# Substitutions in an antibody Fv against a DUF3850 protein

The target was a DUF3850 domain-containing protein from Hyphomicrobiales.

Target sequence: MERLTSANSQKSSAHSRGEEPRQPLVHRVKSWPHLFEATLSGAKTHDMRRATDRDYQVGDILCLEEFEPGSGAYTGRELKLRITYVTSAEFPCALSGEGLSEGYCILSIKPVASDN

Starting Fv: VH: DVQLQESGPSLVKPSQTLSLTCSVTGDSISSGAWSWIRKFPGNRLEYMGYVSDGGSSNYNPSLKSRISITRDTSKNQYYLDLNSVTTEDTATYYCANNRFAYWGQGTLVTVSA VL: DIVLTQSPATLSVTPGNSVSLSCRASQSVGKSLHWYQQKSHESPRLLIKAASTRESGIPSRFSGSGSGTDFTLSINSVETEDFGMYFCQQTDERPLTFGGGTKLEIK

This is the structural model for those sequences.
């Protein structure tokens, strides 16, 4: 996982000067070819991930690395997306805790390539 | 028919930058990933990194402070620059495509005073 | 980094006999394990991709098996042109890594 100098994602005041947000992280994840294409074309604007070993936050970059399971190899294509919203059972709202298995999240994403 | 060919110096002095070129024919490097691999004396292979679409690069963390892999799509070439070499960088250097189905012939680079 | 341990380091065989080469990964790599042959003064040659799929042009006497952490390259009825180094490689997780190799030599 690649990092851009970060601040704490839990909104705790762990930093030395109050509650300054952490620097965005870059999360590199595999994306199967048909899902990669759907995201590239704009048809798919979300990504579902297990978050038990990752701290996904709004403002982080999700870097999809296209991976072919049939050949067992990365294709060399990648796509960078900014996380714009995180839906999870762990960050409570009125309904999210019952519709999503613990440890999973849904990342709302938009392309980064044009700088917005 | 895809072919890759390494070129560059065979001898580099310690502390200098090792610079190699991979020339590719039969395919365009504008898409996919294009890699450098090296083989040390004693037959140990090390994946060094790649350059891919849009010029993005990904490097083996063991080398990331010293390595640069770049490309020139108009020449259909990609490059390895390895800074601050020592004698432990003596190896045969290979370029290869993203699935490692096509390899260059390899070029031995000796780092010696 | 995922460590790939190949065994044996050297395997001596009489042509016509069959052999099996082992590659063990320090964690599961699924089927993202590949096999290469490298003869003296040549570049590596891809033999088997994705644990068991033979690359185009590779003789049928080469076969691969396994998944997860334990993988085998089998060569049925070894021929004289088969002697050389054999390497496994994982592509499941970055950085991509290679095994230490098995030298196949004439007995």
């Amino acid at each position: 996982m690649e990092r851009l100098t970060s601040a704490n994602s839990q909104k705790s005041s762990a930093h030395s000067r109050g509650e300054e947000p952490r620097q965005p992280l870059v999360h590199r994840v595999k994306s199967w070819p048909h899902l990669f294409e759907a995201t590239l074309s704009g048809a798919k604007t979300h990504d579902m991930r297990r978050a038990t070993d990752r701290d996904y936050q709004v403002g982080d970059i999700l870097c999809l690395e296209e991976f072919e399971p049939g050949s067992g190899a990365y294709t060399g294509r990648e796509l960078k997306l900014r996380i714009t919203y995180v839906t999870s059972a762990e960050f409570p709202c009125a309904l999210s805790g019952e519709g999503l298995s613990e440890g999973y999240c849904i990342l709302s994403i938009k392309p980064v390539a044009s700088d917005n | 028919d895809v072919q890759l060919q390494e070129s560059g110096p065979s001898l580099v002095k310690p502390s200098q930058t090792l610079s190699l070129t991979c020339s590719v024919t039969g395919d365009s490097i504008s898409s996919g990933a294009w890699s450098w691999i090296r083989k040390f004396p004693g037959n140990r292979l090390e994946y060094m990194g790649y350059v891919s679409d849009g010029g993005s690069s990904n490097y083996n963390p063991s080398l990331k402070s010293r390595i640069s892999i770049t490309r020139d799509t108009s020449k259909n070439q990609y490059y390895l620059d390895l800074n601050s070499v020592t004698t432990e960088d003596t190896a045969t250097y290979y370029c290869a495509n993203n699935r490692f189905a096509y390899w260059g012939q390899g070029t031995l680079v000796t780092v010696s005073a | 980094d995922i460590v790939l341990t190949q065994s044996p380091a050297t395997l001596s065989v009489t042509p016509g006999n069959s052999v099996s080469l082992s590659c063990r990964a320090s964690q599961s790599v699924g089927k993202s394990l590949h096999w290469y042959q490298q003869k003296s003064h040549e570049s590596p040659r891809l033999l088997i991709k994705a644990a068991s799929t033979r690359e185009s042009g590779i003789p049928s006497r080469f076969s691969g098996s396994g998944s997860g952490t334990d993988f085998t390259l089998s060569i049925n009825s070894v021929e004289t042109e088969d002697f050389g180094m054999y390497f496994c490689q994982q592509t499941d997780e970055r950085p991509l890594t290679f095994g230490g190799g098995t030298k196949l030599e004439i007995k």

Residues were numbered sequentially along each chain, not by an antibody scheme. However plausible, all structures and binding effects here were computed, not measured.

The starting design sat mainly against the strands and loops from target Glu65 to Glu78. In CDR-H2, heavy Ser52 hydrogen-bonded to the target Gly76 backbone, heavy Asp53 rested against target Arg77, and heavy Ser56 hydrogen-bonded to target Glu78. Light Ser32 and Thr91 hydrogen-bonded to the target Gly72 backbone, while light Asp92 and Arg94 formed salt bridges with target Lys30 and Glu65, respectively.

## Round 1: heavy p.Asn58Gln

Introduced into this binder, heavy p.Asn58Gln was a neutral change for predicted binding. In CDR-H2, asparagine had only grazed target Arg28 and Glu65. The longer glutamine also reached target Glu78, but just as faintly. The starting design remained the parent.

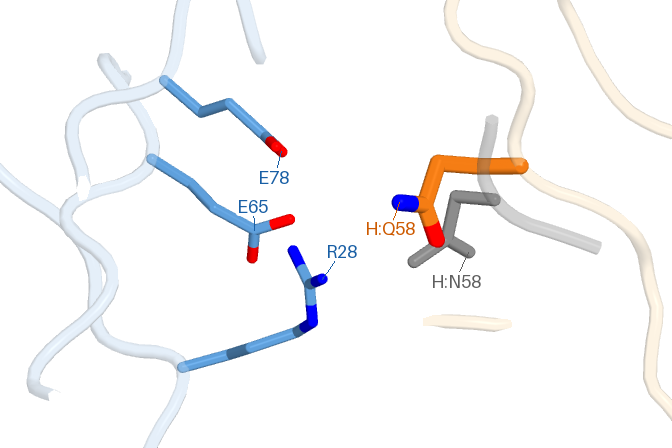
Heavy p.Asn58Gln, with the old side chain gray, the new one orange, and target Arg28, Glu65 and Glu78 blue. In every panel, a dashed line is a polar contact in that particular model; the text counts only contacts that most of the models share.

## Round 2: heavy p.Ala33Tyr / light p.Ala50Gln

Here is what heavy p.Ala33Tyr / light p.Ala50Gln did: it left computed affinity about unchanged. In CDR-H1, tyrosine lay against target Tyr74, Thr75 and Gly76, where alanine had made little contact. In CDR-L2, glutamine kept alanine's contact with target Ser71 and added hydrogen bonds to the backbone of target Pro69 and Gly72. The extra contacts brought no evident net benefit, and neither substitution was kept.

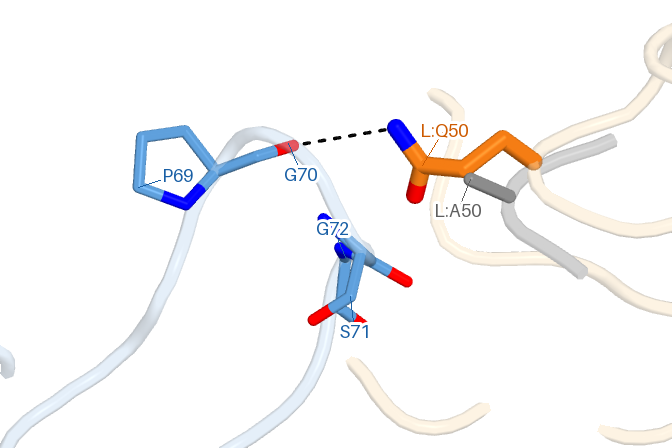
Light p.Ala50Gln beside target Pro69, Gly70, Ser71 and Gly72.

## Round 3: light p.Arg94Lys

In the light p.Arg94Lys variant, the modelled bond with the target was stronger than in the parent. At this CDR-L3 position, both residues formed a salt bridge with target Glu65 and leaned on target Tyr74, so the contacts did not explain the gain. Lysine's more compact charged group may have fitted better. This variant became the parent.

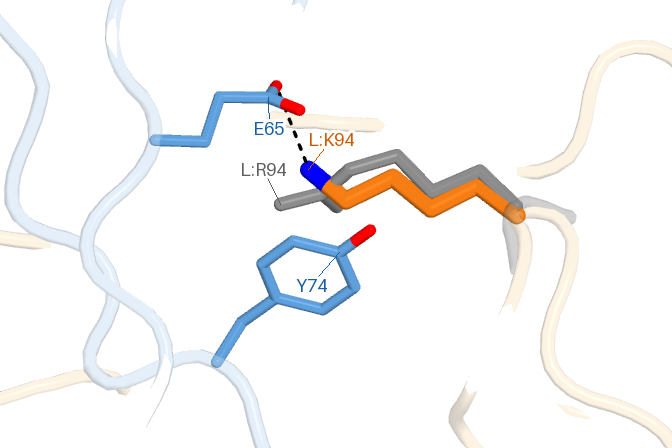
Light p.Arg94Lys with target Glu65 and Tyr74.

## Round 4: heavy p.Arg99His

The heavy p.Arg99His variant seemed, by prediction, to bind about as strongly as the parent. In CDR-H3, arginine's salt bridge with target Glu68 gave way to glancing contacts with target Glu68, Ser71 and Ala73. This suggested that the charge pair contributed little overall. Arginine stayed.

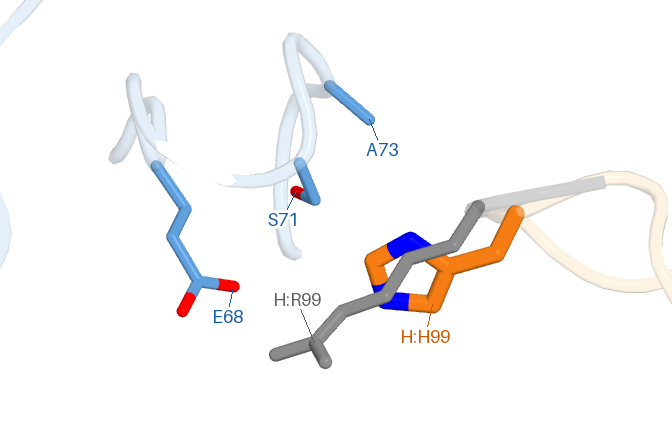
Heavy p.Arg99His near target Glu68, Ser71 and Ala73.

## Round 5: light p.Ser32Ala

Placed in the parent, light p.Ser32Ala was neutral for computed binding. In this parent, the CDR-L1 serine only brushed target Phe67 and Gly72, and alanine settled against Gly72. The hydroxyl appeared dispensable, but the substitution was not carried forward.

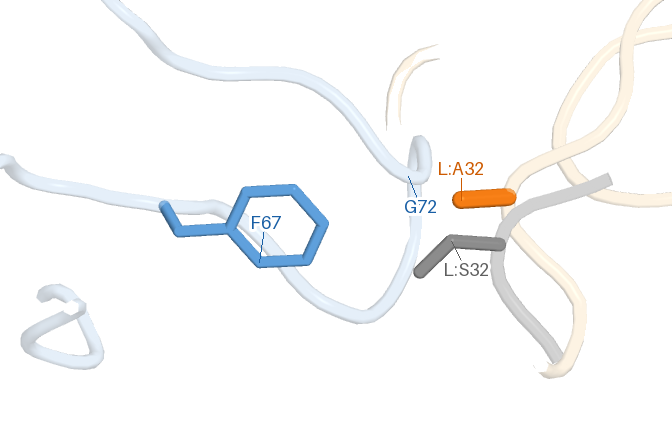
Light p.Ser32Ala beside target Phe67 and Gly72.

## Round 6: light p.Thr91Phe

The effect of light p.Thr91Phe was to lower predicted affinity. The CDR-L3 threonine had hydrogen-bonded to the backbone of target Gly72, whereas the variant could not be placed reliably on the target. Its contacts were therefore unknown, though losing the hydroxyl or forcing a ring against the target backbone could have been responsible. Threonine was retained.

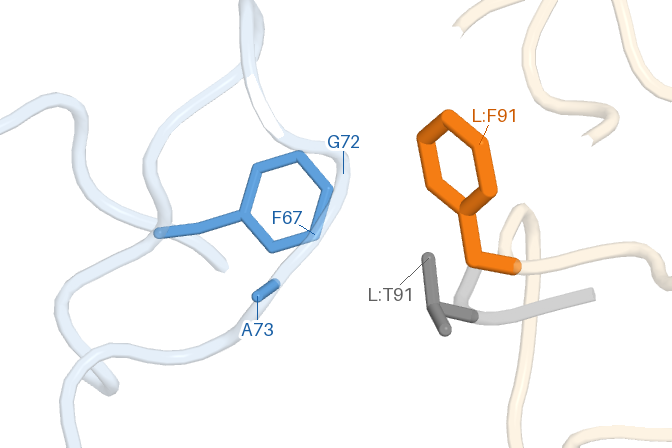
Light p.Thr91Phe with target Phe67, Gly72 and Ala73.

## Round 7: light p.Ser32Lys

With light p.Ser32Lys, the computed association was far weaker than in the parent. Serine had skimmed target Phe67 and Gly72, and no trustworthy arrangement emerged for the lysine variant. Since alanine had been tolerated, length or charge was a likelier cause than the missing hydroxyl, perhaps through crowding or repulsion from nearby target Lys30. The parent stood.

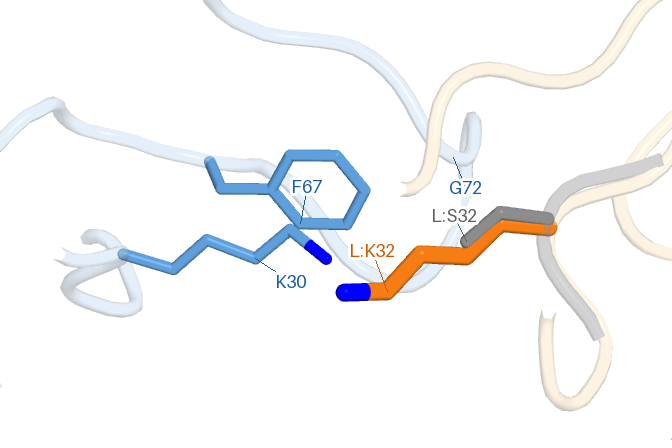
Light p.Ser32Lys laid onto the parent's pose, with target Lys30, Phe67 and Gly72.

## Round 8: heavy p.Ala33Gly

The heavy p.Ala33Gly variant appeared in the model to bind more strongly than the parent. Alanine had scarcely met target Thr75 and Gly76, but glycine made a backbone-to-backbone hydrogen bond with Thr75. Heavy Asp53 gained a similar bond with target Gly76 and contact with target Arg77, while heavy Ser52 came against target Glu78.

Glycine has no side chain and permits more backbone conformations, which probably let the heavy loops settle closer to this target loop. The variant became the parent.

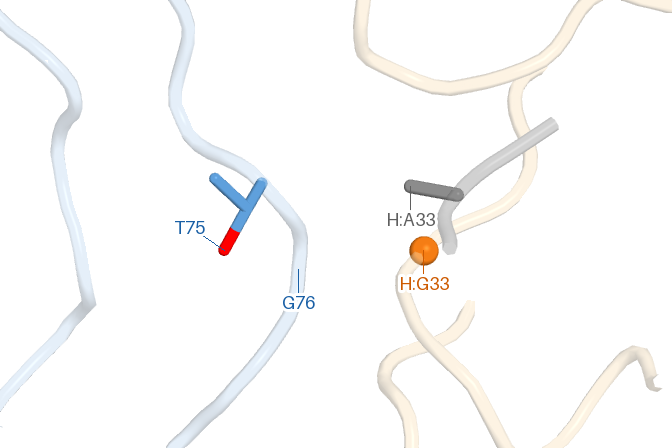
Heavy p.Ala33Gly next to target Thr75 and Gly76.

## Round 9: heavy p.Tyr50Trp / p.Gly54Thr

Introduced together, heavy p.Tyr50Trp / p.Gly54Thr were an improvement for predicted binding. In CDR-H2, tyrosine had rested on target Gly76 and hydrogen-bonded to target Glu78; tryptophan instead set its broad ring against target Tyr74. Threonine touched and hydrogen-bonded to Glu78, where glycine had made no lasting contact. Heavy Ser56 also gained a hydrogen bond to that glutamate, while light Leu96 lost its packing against target Tyr74.

Aromatic contact and hydroxyl donors around an acidic residue could both have helped, but their shares were not separated. Both substitutions entered the parent.

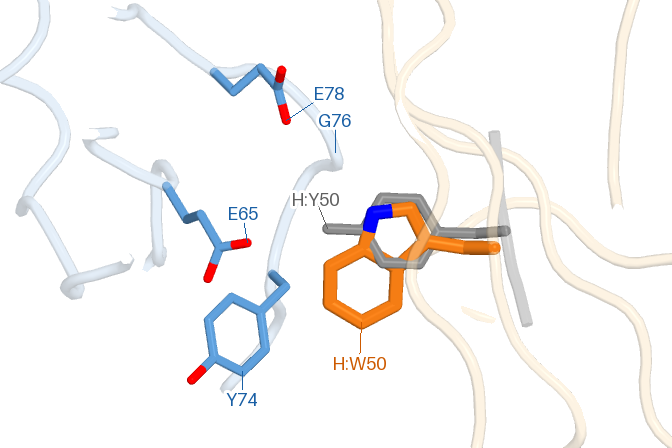
Heavy p.Tyr50Trp among target Glu65, Tyr74, Gly76 and Glu78.

## Round 10: heavy p.Gly32Tyr / p.Ser56Asn

Here is what heavy p.Gly32Tyr / p.Ser56Asn did: it reduced modelled affinity. In CDR-H1, tyrosine pressed on target Thr75 and Arg77, in a loop that glycine had only grazed. Asparagine preserved serine's hydrogen bond to target Glu78 and added packing there, but heavy Arg99 lost its contact with target Thr75. Added bulk may have disturbed the fit, although neither substitution could be blamed alone. Both were dropped.

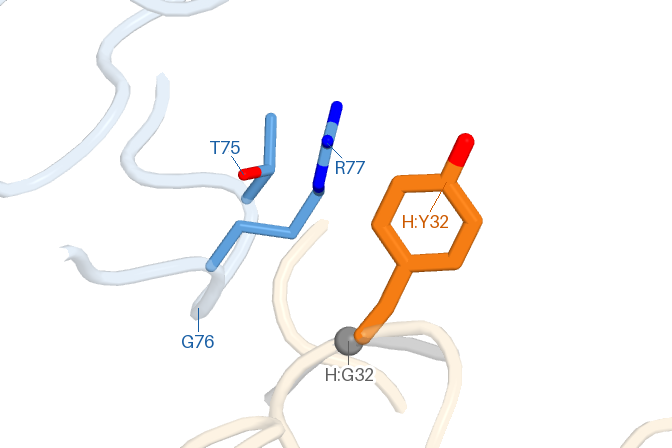
Heavy p.Gly32Tyr beside target Thr75, Gly76 and Arg77.

## Round 11: heavy p.Gly33Gln

In the heavy p.Gly33Gln variant, predicted binding was far weaker than in the parent. Glutamine lay against target Gly76, and glycine's backbone bond with target Thr75 disappeared. Heavy Ser52 and Thr54 lost their packing against target Glu78, and heavy Asp53 its hydrogen bond to that residue's backbone. New contacts from light Ser32 to target Gly72 and light Thr91 to target Ala73 did not compensate.

A side chain here apparently prevented the close approach that glycine allowed. Glycine stayed.

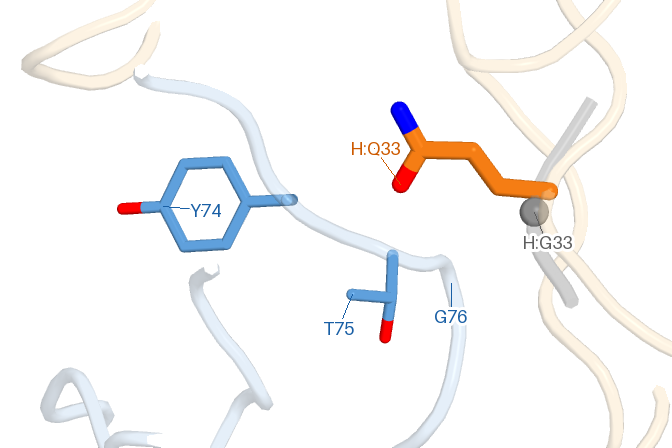
Heavy p.Gly33Gln with target Tyr74, Thr75 and Gly76.

## Round 12: light p.Ser32Ala / p.Leu96Phe

The light p.Ser32Ala / p.Leu96Phe variant seemed, as computed, to bind about as well as the parent. Alanine, like serine, made only marginal contact with target Phe67 and Gly72. In CDR-L3, phenylalanine sat against target Tyr74, which leucine had hardly reached. Another ring perhaps added little with heavy Trp50 already there. Neither substitution was kept.

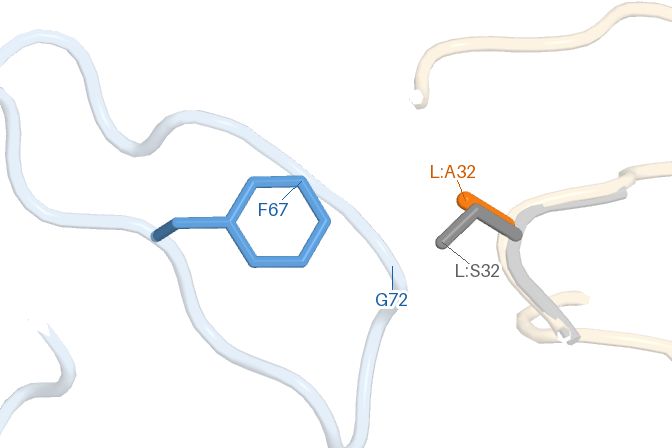
Light p.Ser32Ala near target Phe67 and Gly72.

## Round 13: heavy p.Arg99His

Introduced into the current parent, heavy p.Arg99His was again neutral for predicted binding. Histidine replaced the salt bridge to target Glu68 with a hydrogen bond, kept contact with target Thr75, and added packing against target Glu68 and Ala73. Light Leu96 also returned to target Tyr74. These contacts may have offset whatever the charge had contributed. The parent was unchanged.

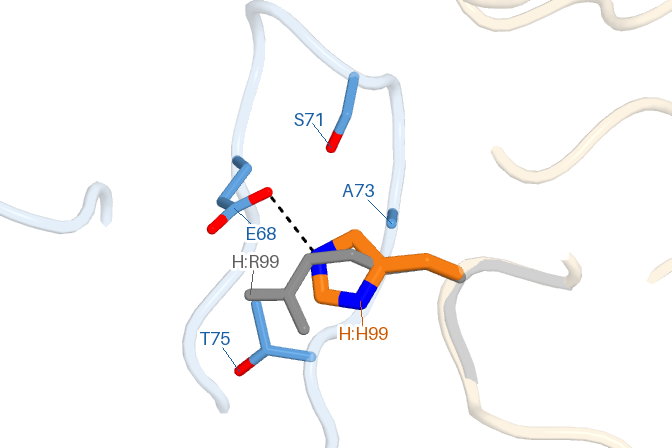
Heavy p.Arg99His with target Glu68, Ser71, Ala73 and Thr75.

## Round 14: heavy p.Arg99His / light p.Ser32Ala

The effect of heavy p.Arg99His / light p.Ser32Ala was to keep expected affinity about level. Histidine again traded the salt bridge with target Glu68 for hydrogen bonding and packing, while alanine touched target Phe67 and Gly72 as faintly as serine had. Substitutions that were neutral separately stayed neutral together, and neither was adopted.

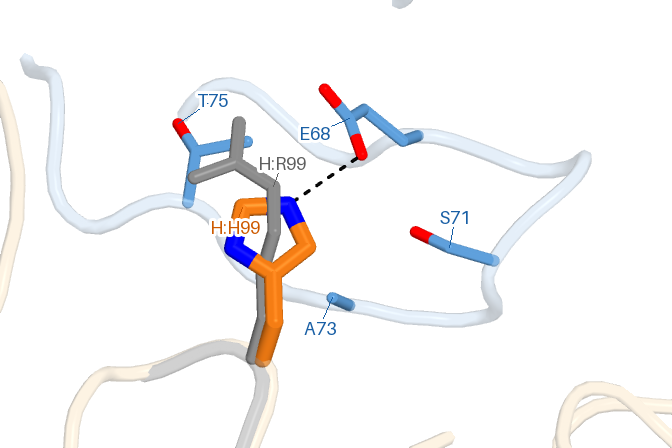
Heavy p.Arg99His beside target Glu68, Ser71, Ala73 and Thr75.

## Round 15: heavy p.Arg99Tyr / light p.Lys94Glu

In the heavy p.Arg99Tyr / light p.Lys94Glu variant, the modelled hold on the target was weaker than in the parent. Tyrosine replaced arginine's salt bridge much as histidine had, hydrogen-bonding to target Glu68 and lying against Glu68, Ala73 and Thr75. Glutamate still touched target Tyr74, but put a negative charge beside target Glu65, formerly lysine's partner.

Heavy Trp50 shifted from target Tyr74 to Glu65 and Gly76, and heavy Asn58 gained a hydrogen bond to target Arg28. Heavy Gly33 lost its bond with target Thr75, and heavy Thr54 its packing against target Glu78. Charge repulsion was a plausible cause, though neither substitution was tested alone. Both were discarded.

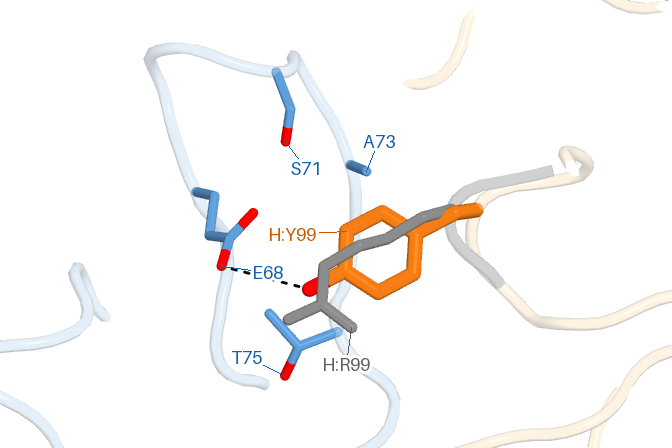
Heavy p.Arg99Tyr with target Glu68, Ser71, Ala73 and Thr75.

## The final design

The best design came from round 9 and carried heavy p.Ala33Gly / p.Tyr50Trp / p.Gly54Thr with light p.Arg94Lys. It was predicted to bind far better than the start, with a confidently modelled interface.

Final Fv: VH: DVQLQESGPSLVKPSQTLSLTCSVTGDSISSGGWSWIRKFPGNRLEYMGWVSDTGSSNYNPSLKSRISITRDTSKNQYYLDLNSVTTEDTATYYCANNRFAYWGQGTLVTVSA VL: DIVLTQSPATLSVTPGNSVSLSCRASQSVGKSLHWYQQKSHESPRLLIKAASTRESGIPSRFSGSGSGTDFTLSINSVETEDFGMYFCQQTDEKPLTFGGGTKLEIK

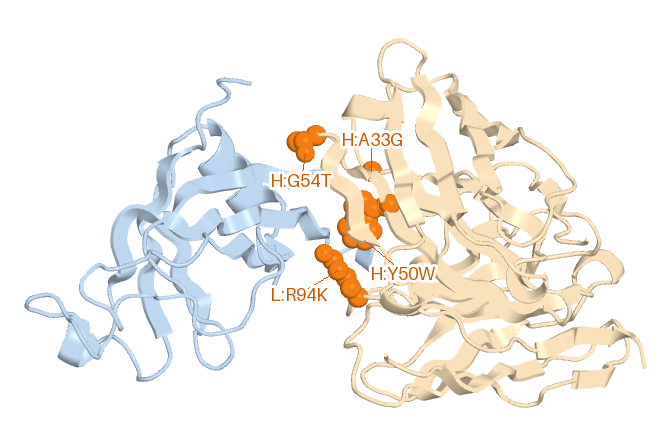
The whole final complex, with the target pale blue, the binder pale orange, and side chains that differ from the start as orange spheres.

## What this target wanted from a binder

The predictions favored close backbone contact with target Thr75 and Gly76, made by glycine at heavy 33 and by heavy Asp53. They also favored, as a pair, tryptophan at heavy 50 against target Tyr74 and threonine at heavy 54, which joined the small polar heavy Ser52 and Ser56 around target Glu78. Heavy Asn98 bonded to the target Tyr74 backbone, while heavy 99 accepted arginine or histidine opposite target Glu68.

On the light chain, the preferred models had complementary charges: lysine at 94 for target Glu65 and aspartate at 92 for target Lys30. Light His34 and Thr91 supplied hydrogen bonds to the target Gly72 backbone, and light Lys49 and Ala50 rested against target Ser71. Light 32 suited a small residue, either serine or alanine.

The predictions argued against glutamine at heavy 33, lysine at light 32 and phenylalanine at light 91. Less certainly, they disfavored an acid at light 94 and enlarging heavy 32 and 56 together. Extra contacts alone did not reliably improve predicted binding.